The binder covered a patch of a GCN5-related N-acetyltransferase from Pseudonocardiaceae that spanned the face of a helix, the loops on either side of it and several strands, with hydrophobic and charged side chains intermingled. The binder was a 93-residue minibinder. All structures and binding effects described here came from computation, and none from experiment.

Target sequence: MIVRLIPLDEAGTEALLAVAVAQAEPAEVMPVDGPTGWTEATKAAFRDFHAAHRDGALGTVMYAIDVRGETAGMIRLARVGPGVAETGMWLGRAMRSKGVGVDALRALLEIAVETGFHTVRAETTPDNTAAIRALARCGAVLTTTPTSVTAELHPTS

Starting binder sequence: DEERRRVRRLIEDLLDDRARRRIRRLMREDPFEAVRRLRERIREALRENDDFQLFFIDVYIIDDHLVVALTVRRRGGEPKFYIIEIPLDESAR

A model of the two together, with the target as the first chain:
């Protein structure tokens, strides 16, 4: 699939929220304890969080994942130190298991190189086989514990 | 404003002088582990505090500052988003 990463702005955040509400659970996009739904409170939190990272604020750039003009999900590049970044991604249910995640991650790694990162890390859970598979296809070195899978990527030009 | 100070204080209580030195050392050795440990410690402290429900949290270490971006709700209140910056290169107070 042709995948583009579009820096998230206010309109993009609203489109992303609509996808999250329709095609994801809050726990898939945020670390919240207990039962949650898409309430006005969680929607407001989503908007505030993304607005705070506008234009690379807090060392994080968030991108809408675009597939032929349709918002598929979000991927981010978060600086954690000199030359090192963390990434996170989620896709709406309609875009899962179609290679979109691999294509989005590859595009993000190109951006990471262009912006001076030599190490990118991701973390997921052992039962997220789709994420693990996508990370492996991008050349990640994986480390597994009973509760997490950590991926380390060393992108090159 | 009072809620921001309560959240800041809870985070600062995790960061005594020994903790700050340990974090700075770990940043030089493995910055991902430094951030991961801090994020989990802050998440747990908020989860254990009955005054707050945690919605979102991100943790960064930028230029020797701990930066925490989070959304919390106090009992009976509306969710509020905070960005809290705490210097790591100064002694705890």
């Amino acid at each position: 699939m042709i995948v583009r990463l579009i820096p998230l702005d206010e309109a993009g955040t609203e489109a992303l929220l609509a996808v999250a509400v329709a095609q994801a659970e809050p726990a898939e996009v945020m670390p919240v304890d207990g039962p949650t739904g898409w309430t006005e409170a969680t929607k407001a939190a989503f908007r505030d969080f993304h607005a705070a990272h506008r234009d690379g604020a807090l060392g994080t750039v968030m991108y809408a994942i675009d597939v032929r003009g349709e918002t598929a999900g979000m991927i981010r590049l978060a600086r954690v130190g000199p030359g090192v970044a963390e990434t996170g991604m989620w896709l709406g249910r309609a875009m899962r298991s179609k290679g979109v995640g691999v294509d989005a991650l590859r595009a993000l790694l190109e951006i990471a190189v262009e912006t001076g990162f030599h190490t990118v890390r991701a973390e997921t859970t052992p039962d997220n086989t789709a994420a693990i598979r996508a990370l492996a296809r991008c050349g990640a070195v994986l480390t597994t514990t009973p509760t997490s899978v950590t991926a380390e990527l060393h992108p090159t030009s | 404003d009072e809620e921001r100070r309560r959240v800041r204080r809870l985070i600062e209580d995790l960061l005594d002088d020994r903790a700050r030195r340990r974090i700075r050392r770990l940043m030089r050795e493995d910055p991902f582990e430094a951030v991961r440990r801090l994020r989990e410690r802050i998440r747990e402290a908020l989860r254990e505090n009955d005054d707050f429900q945690l919605f979102f949290i991100d943790v960064y270490i930028i230029d020797d500052h701990l930066v925490v971006a989070l959304t919390v709700r106090r009992r009976g209140g509306e969710p509020k988003f905070y960005i809290i910056e705490i210097p790591l290169d100064e002694s705890a107070r």

At the outset, the binder's third helix and the loop before it met the target's strands around V80, V84, E86 and R121. The binder's own strands lay against the target's helix from A41 to H53 and the loop residues M30, P31 and L58. Each mutant was built from the running best, initially this starting design, and compared with it.

## Mutant 1: P31G

The mutation P31G, at the start of the binder's third helix, raised predicted affinity. The proline had rested against target V84, whereas the glycine only brushed target V80. Next door, binder F32 gained contacts with target A122 and T150, and farther away binder L54 met target D33. Binder V35, F55 and F56 lost their contacts with target V80, A45 and M30, respectively.

Removing the rigid proline ring may have let the helix settle differently against the target's strands, so that the benefit came through neighbouring residues. This mutant became the running best.

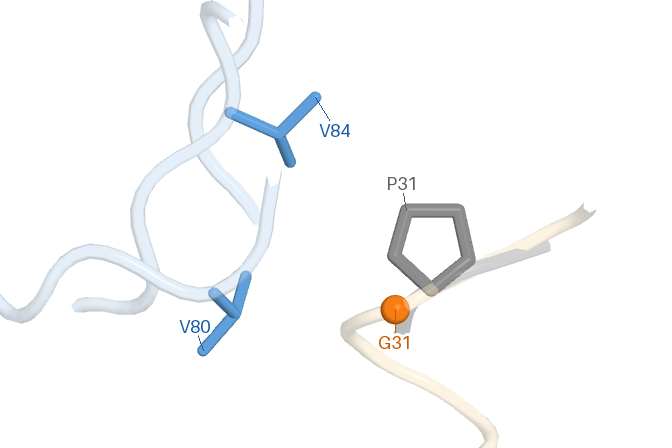
Binder mutation P31G near target V80 and V84, with the old side chain in gray, the new one in orange and target residues in blue. Throughout, dashed lines are the polar contacts of just the one model drawn; the discussion ignores those that don't recur across predictions.

## Mutant 2: R43L and F81R

With R43L in the third helix and F81R in the third strand, the modelled interface deteriorated sharply. Binder R43 had lain against target D33, and binder F81 against target D48 and A52. The mutant could not be placed reliably, so its new contacts were unknown. It removed a positive charge beside an aspartate and replaced an aromatic ring with a charged chain, but the two effects could not be separated. Neither mutation was kept.

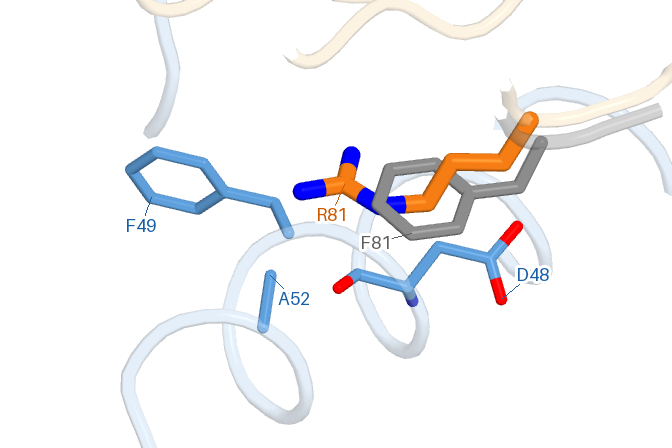
Binder F81R beside target D48, F49 and A52, with the mutant laid onto the earlier design's pose.

## Mutant 3: R36K and F81L

Predicted affinity fell steeply when R36K was combined with F81L. Binder R36, in the third helix, had formed a salt bridge with target E123, while binder F81 had covered target D48 and A52. No dependable binding arrangement emerged for the mutant. Both changes look conservative, although lysine lacks arginine's broad hydrogen-bonding group and leucine lacks phenylalanine's flat face. Either could have mattered, and both were discarded.

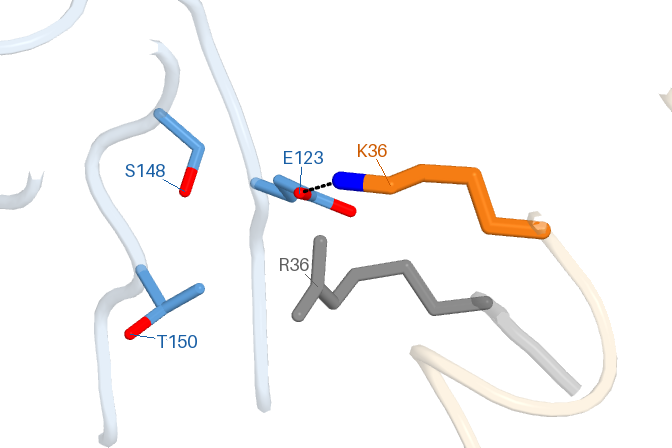
Binder R36K near target E123, S148 and T150.

## Mutant 4: F32Y, I62L and F81W

Together, F32Y, I62L and F81W made the modelled interaction much weaker. Binder F32 had nestled among target E86, R121, A122 and T150. Binder I62, in the first strand, had touched target L58, and binder F81 had lain on the target's helix. The mutant's position on the target was too uncertain to yield contacts. An added hydroxyl, shifted branching or a larger ring might each disturb a close fit, but none was tested alone. The running best stayed as it was.

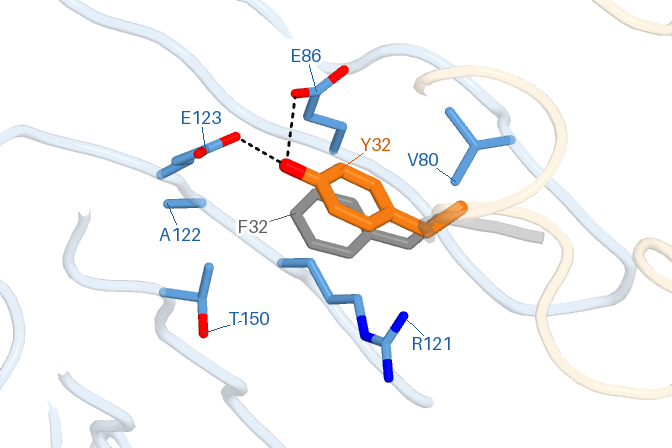
Binder F32Y among target V80, E86, R121, A122, E123 and T150.

## Mutant 5: M27I

M27I, in the binder's second helix, left predicted affinity essentially unchanged. The methionine had only grazed target V80, and the isoleucine made no lasting contact, while binder F56 regained its contact with target M30. Giving up so marginal an interaction apparently cost little. The mutation was not carried forward.

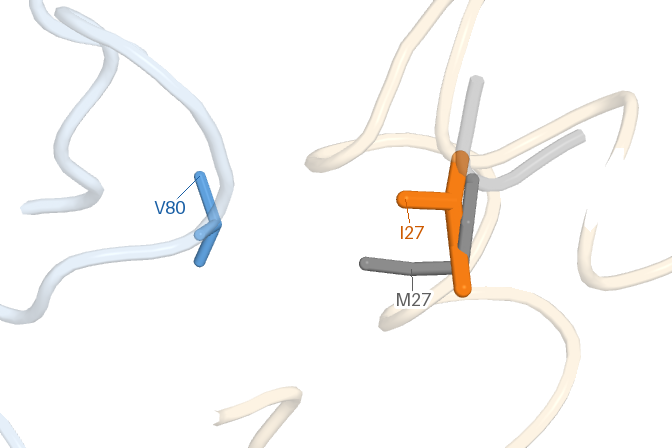
Binder M27I near target V80.

## Mutant 6: R39H

The predicted effect of R39H, in the third helix, was strongly negative. Binder R39 had formed a salt bridge with target E86, and with histidine in its place the complex could not be modelled with confidence. Histidine is shorter and mostly uncharged at neutral pH, so it was probably a poor partner for the glutamate. The arginine was retained.

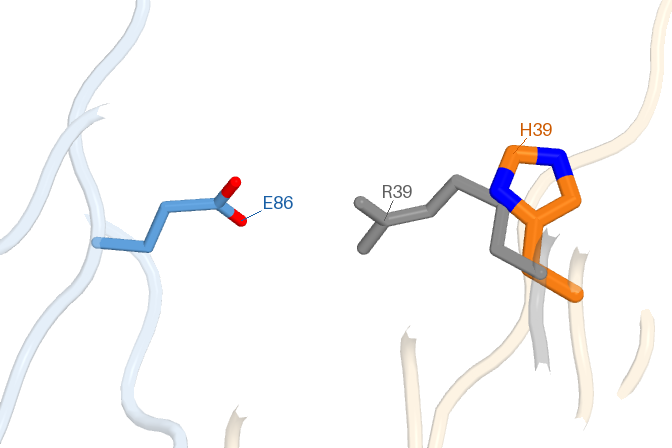
Binder R39H beside target E86.

## Mutant 7: G31Y

For G31Y, predicted affinity was far lower. The binder's glycine had sat just within reach of target V80, and the tyrosine version had no trustworthy placement. Proline had been accommodated here and glycine had done better, which suggested too little room for a large aromatic ring where the helix approached the target. Glycine remained in the running best.

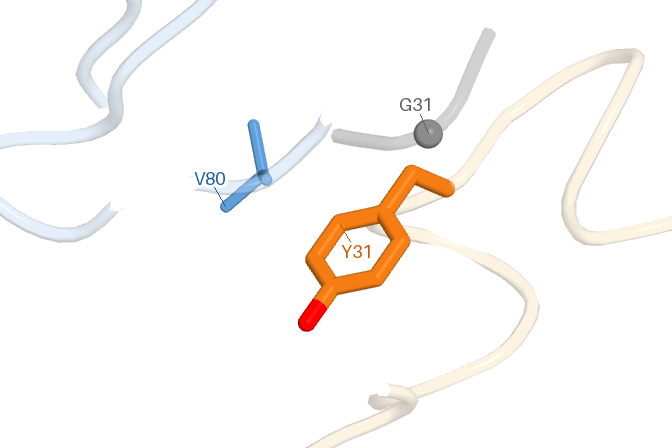
Binder G31Y near target V80.

## Mutant 8: R39E

R39E caused a large fall in predicted affinity. The mutation replaced the binder's partner for target E86 with another negative charge, and again no reliable complex was obtained. Repulsion may have contributed, but the largely neutral histidine had also fared badly. The simplest inference covering both was that this design depended on arginine's reach and positive charge. The mutant was set aside.

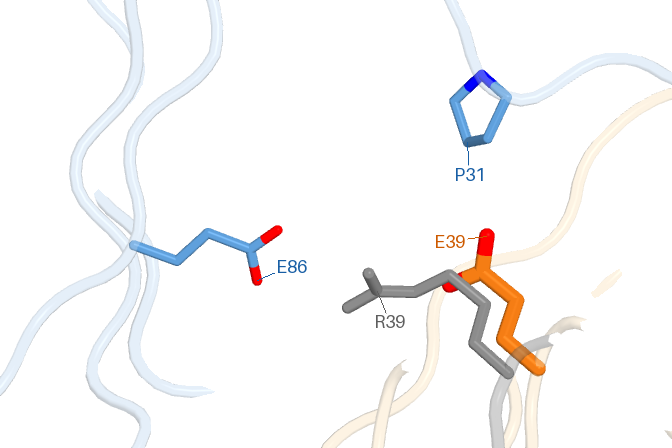
Binder R39E with target P31 and E86, shown with the mutant laid onto the earlier design's pose.

## Mutant 9: F56M and I61F

The modelled interface improved with F56M and I61F, both in the binder's first strand. Binder F56 had contacted target A45 and F49. The methionine kept these contacts and also reached target M30, P31 and V32, bridging the helix and the adjacent loop. Binder position 61 had no persistent target contact before or after. Elsewhere, binder Q53 lost touch with target P35, and binder F55 with target A41.

A flexible hydrophobic chain may follow this uneven surface better than a rigid ring, although an indirect contribution from I61F could not be excluded. Both mutations entered the running best.

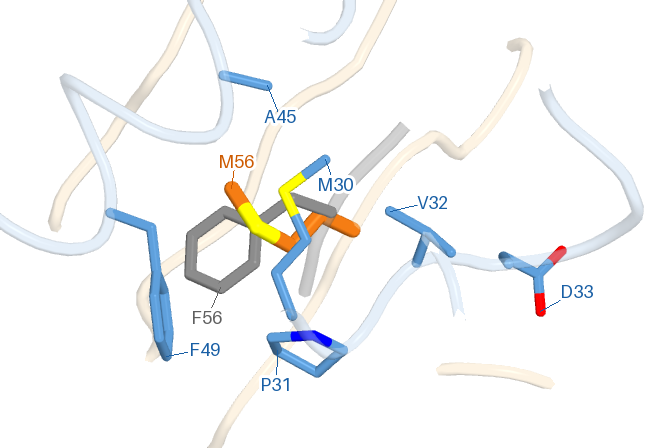
Binder F56M among target M30, P31, V32, D33, A45 and F49.

## Mutant 10: N49D, A69L and S91R

The combination of N49D, A69L and S91R had a roughly neutral predicted effect. Binder loop positions 49 and 91 stayed clear of the target. In the second strand, binder L69 reached target A52 and L58, which the alanine had not. However, binder D30 lost its salt bridge to target R121, and binder F32 lost contact with target A122 and T150. Gains on one side may have offset losses on the other, and the mutant was not adopted.

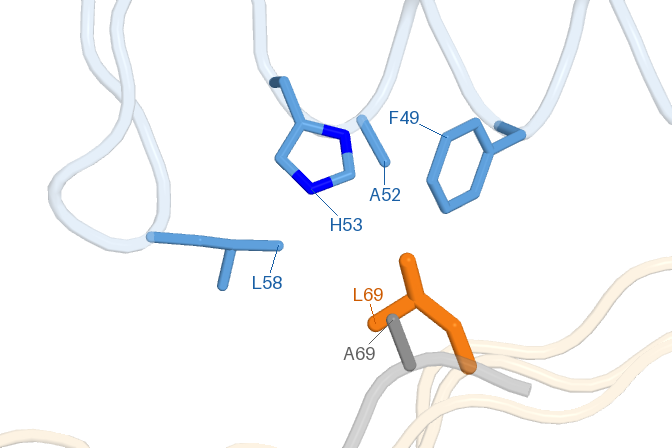
Binder A69L near target F49, A52, H53 and L58.

## Mutant 11: F55E and P79Q

The modelled interaction got weaker with F55E, in the first strand, and P79Q, in a loop. Binder position 55 kept its backbone hydrogen bond to target D33. Binder P79 had only skimmed target A41, whereas the glutamine lay against it and hydrogen-bonded to its backbone. Meanwhile, binder F32 lost contact with target T150, and binder R36 no longer pressed against target E123.

A new hydrogen bond therefore did not ensure a better design. Placing a glutamate near the target's aspartate may have been unfavorable, but that change was not isolated. Both mutations were dropped.

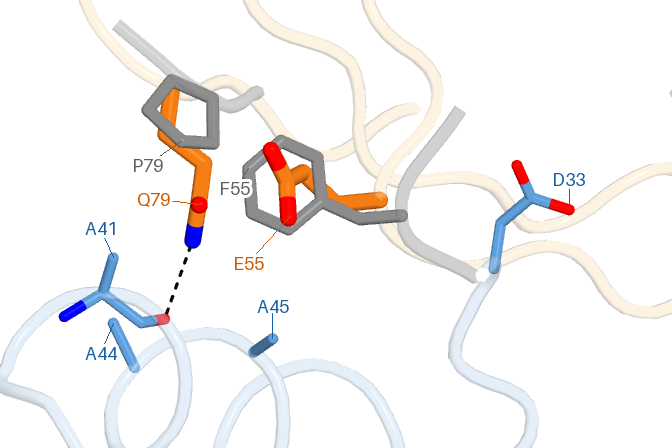
Binder F55E and P79Q near target D33, A41, A44 and A45.

## Mutant 12: R36T, R47I and I83E

Predicted affinity fell heavily for R36T, R47I and I83E together. Binder R36 and R47 had formed salt bridges with target E123 and D33, respectively, while binder I83, in the third strand, had lightly touched target A52. The mutant found no well-defined position. Removing these arginines and adding a glutamate plausibly spoiled the match to the target's acidic residues, though each mutation's share was unknown. The running best was unchanged.

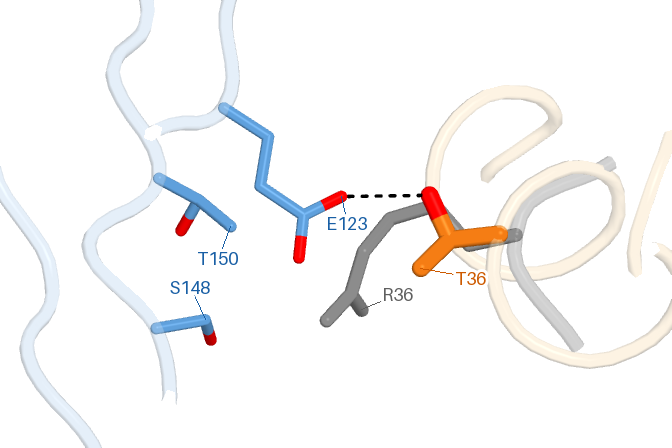
Binder R36T near target E123, S148 and T150.

## Mutant 13: I62V, A69L and I83Q

With I62V, A69L and I83Q, spread across the binder's strands, predicted affinity rose. Binder V62 preserved the contact with target L58, binder L69 again reached target A52 and L58, and binder Q83 brushed both. Binder F81 lost its contact with target A52. Across the interface, binder D30 met target V84, binder G31 formed a backbone hydrogen bond with target V80, and binder E33 gained a salt bridge to target R121.

A69L had brought no net gain in mutant 10, so its value may have depended on the accompanying changes, or those changes may have supplied the benefit themselves. All three mutations joined the running best.

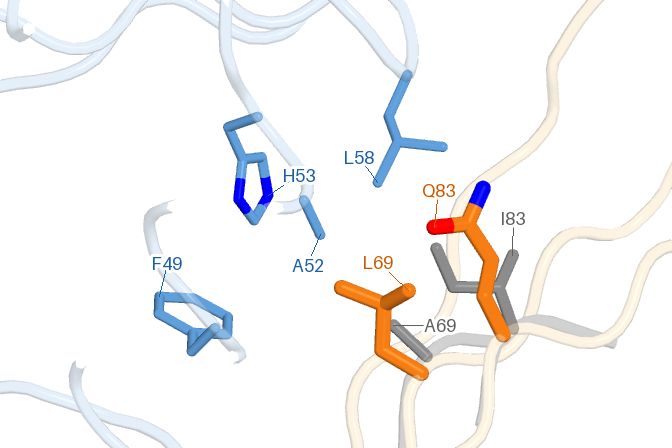
Binder A69L and I83Q near target F49, A52, H53 and L58.

## Mutant 14: K80R

K80R, in the third strand, made no appreciable difference to the modelled interaction. Neither side chain engaged the target consistently, and the charge was conserved, so there was little reason to expect a change. The lysine stayed.

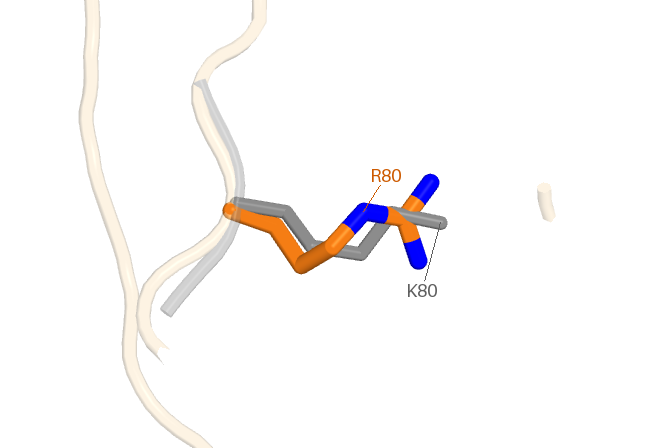
Binder K80R, with no target residue close enough to be drawn.

## Mutant 15: P79S

Predicted affinity held about level with P79S. In the running best, this binder loop proline had no regular target contact, and the serine only just reached target A41. Such a glancing contact at the interface's edge seemed to add little, and the mutation was not kept.

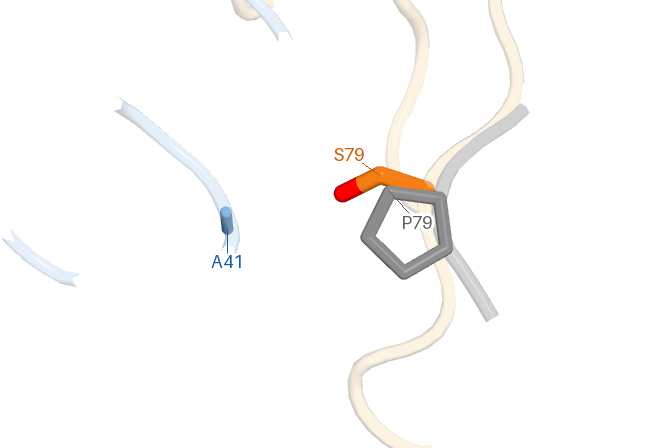
Binder P79S near target A41.

## Mutant 16: F81A

F81A left the modelled interface about as good as before. The binder's phenylalanine had rested on target D48, which the alanine scarcely reached. The ring was thus dispensable in this design, perhaps because binder L69 now covered target A52. This was a reason for caution in blaming position 81 for mutants 2, 3 and 4, which all carried other mutations on an earlier background. The running best retained F81.

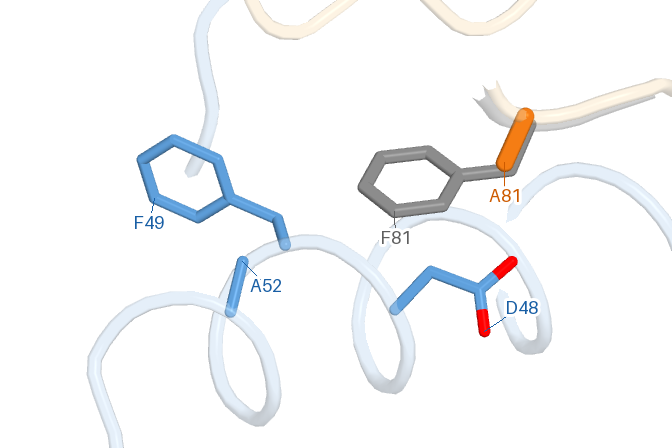
Binder F81A beside target D48, F49 and A52.

## Mutant 17: F55L

The predicted effect of F55L was negligible. In the running best, binder F55 lay against target A41, T42 and A45 and made a backbone hydrogen bond with target D33. Leucine lost the side-chain contacts but kept the hydrogen bond, suggesting that the ring's contacts contributed little. The mutation was not taken forward.

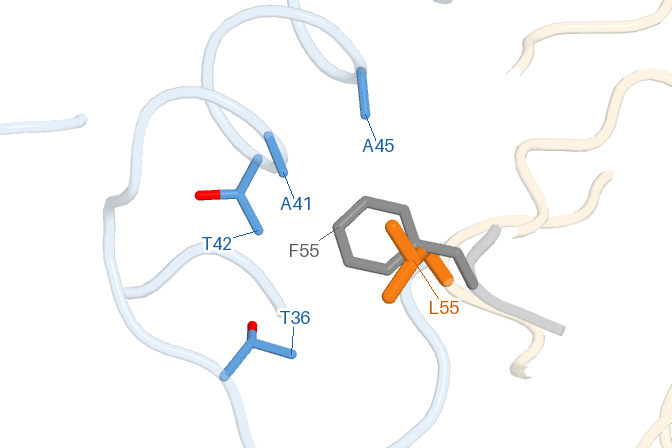
Binder F55L near target T36, A41, T42 and A45.

## Mutant 18: N49D and F55G

Pairing N49D with F55G lowered predicted affinity. Binder position 49 again stayed away from the target. Binder G55 lost both the contacts with the target's helix and the backbone hydrogen bond to target D33, merely grazing target P31, V32 and D33.

Glycine's flexibility may have loosened a strand that leucine had held in place, though N49D could have contributed. The hydrogen bond alone could not explain every result here, since mutant 11 had kept it and still fared worse. Neither mutation was retained.

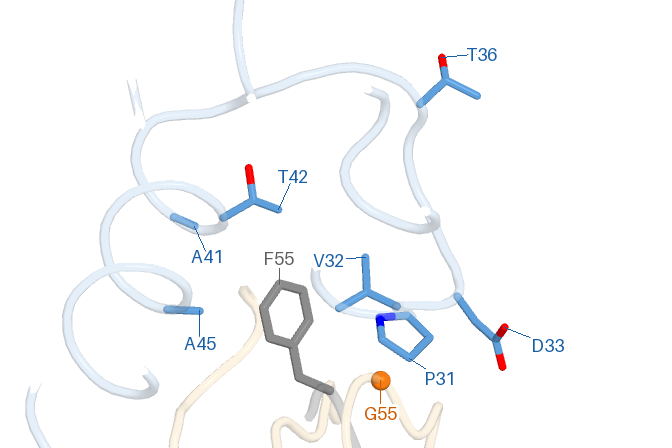
Binder F55G near target P31, V32, D33, T36, A41, T42 and A45.

## What the predictions favored

The best design overall was mutant 13, carrying P31G, F56M, I61F, I62V, A69L and I83Q. Its predicted affinity was far higher than that of the starting design, and its interface was modelled with confidence.

Final binder sequence: DEERRRVRRLIEDLLDDRARRRIRRLMREDGFEAVRRLRERIREALRENDDFQLFMIDVYFVDDHLVVLLTVRRRGGEPKFYQIEIPLDESAR

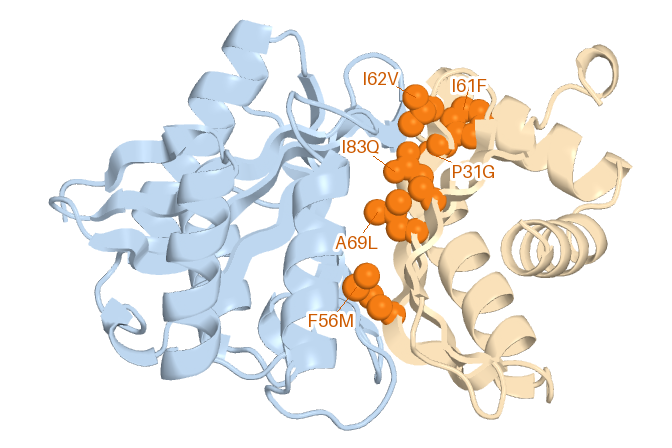
The whole final complex, with the target in pale blue, the binder in pale orange and side chains that differ from the start as orange spheres.

Against the target's strands, the predictions favored glycine at binder position 31, allowing a close backbone approach to target V80, followed by F32 lying among target E86, R121, A122 and T150. Complementary charges surrounded this contact: binder D30 and E33 paired with target R121, binder R36 with target E123, and binder R43 and R47 with target D33. Binder R39 tolerated neither substitution tried, although its salt bridge to target E86 was not among the final design's contacts.

Along the target's helix and loops, the favored design used backbone hydrogen bonds from binder F55 and I57 to target D33 and P31, with a flexible M56 between target M30 and F49. Binder Y60 hydrogen-bonded to target H53 and joined the hydrophobic V62, V67 and L69 around target L58. Binder positions 27, 79, 80 and 81 each accepted a single substitution with little predicted effect.

The predictions argued against bulk at binder position 31 and against replacing R39. More tentatively, because the evidence came from combined mutations, they favored keeping the other arginines that faced acidic target residues and keeping a hydrophobic side chain, rather than glutamate or glycine, at binder position 55.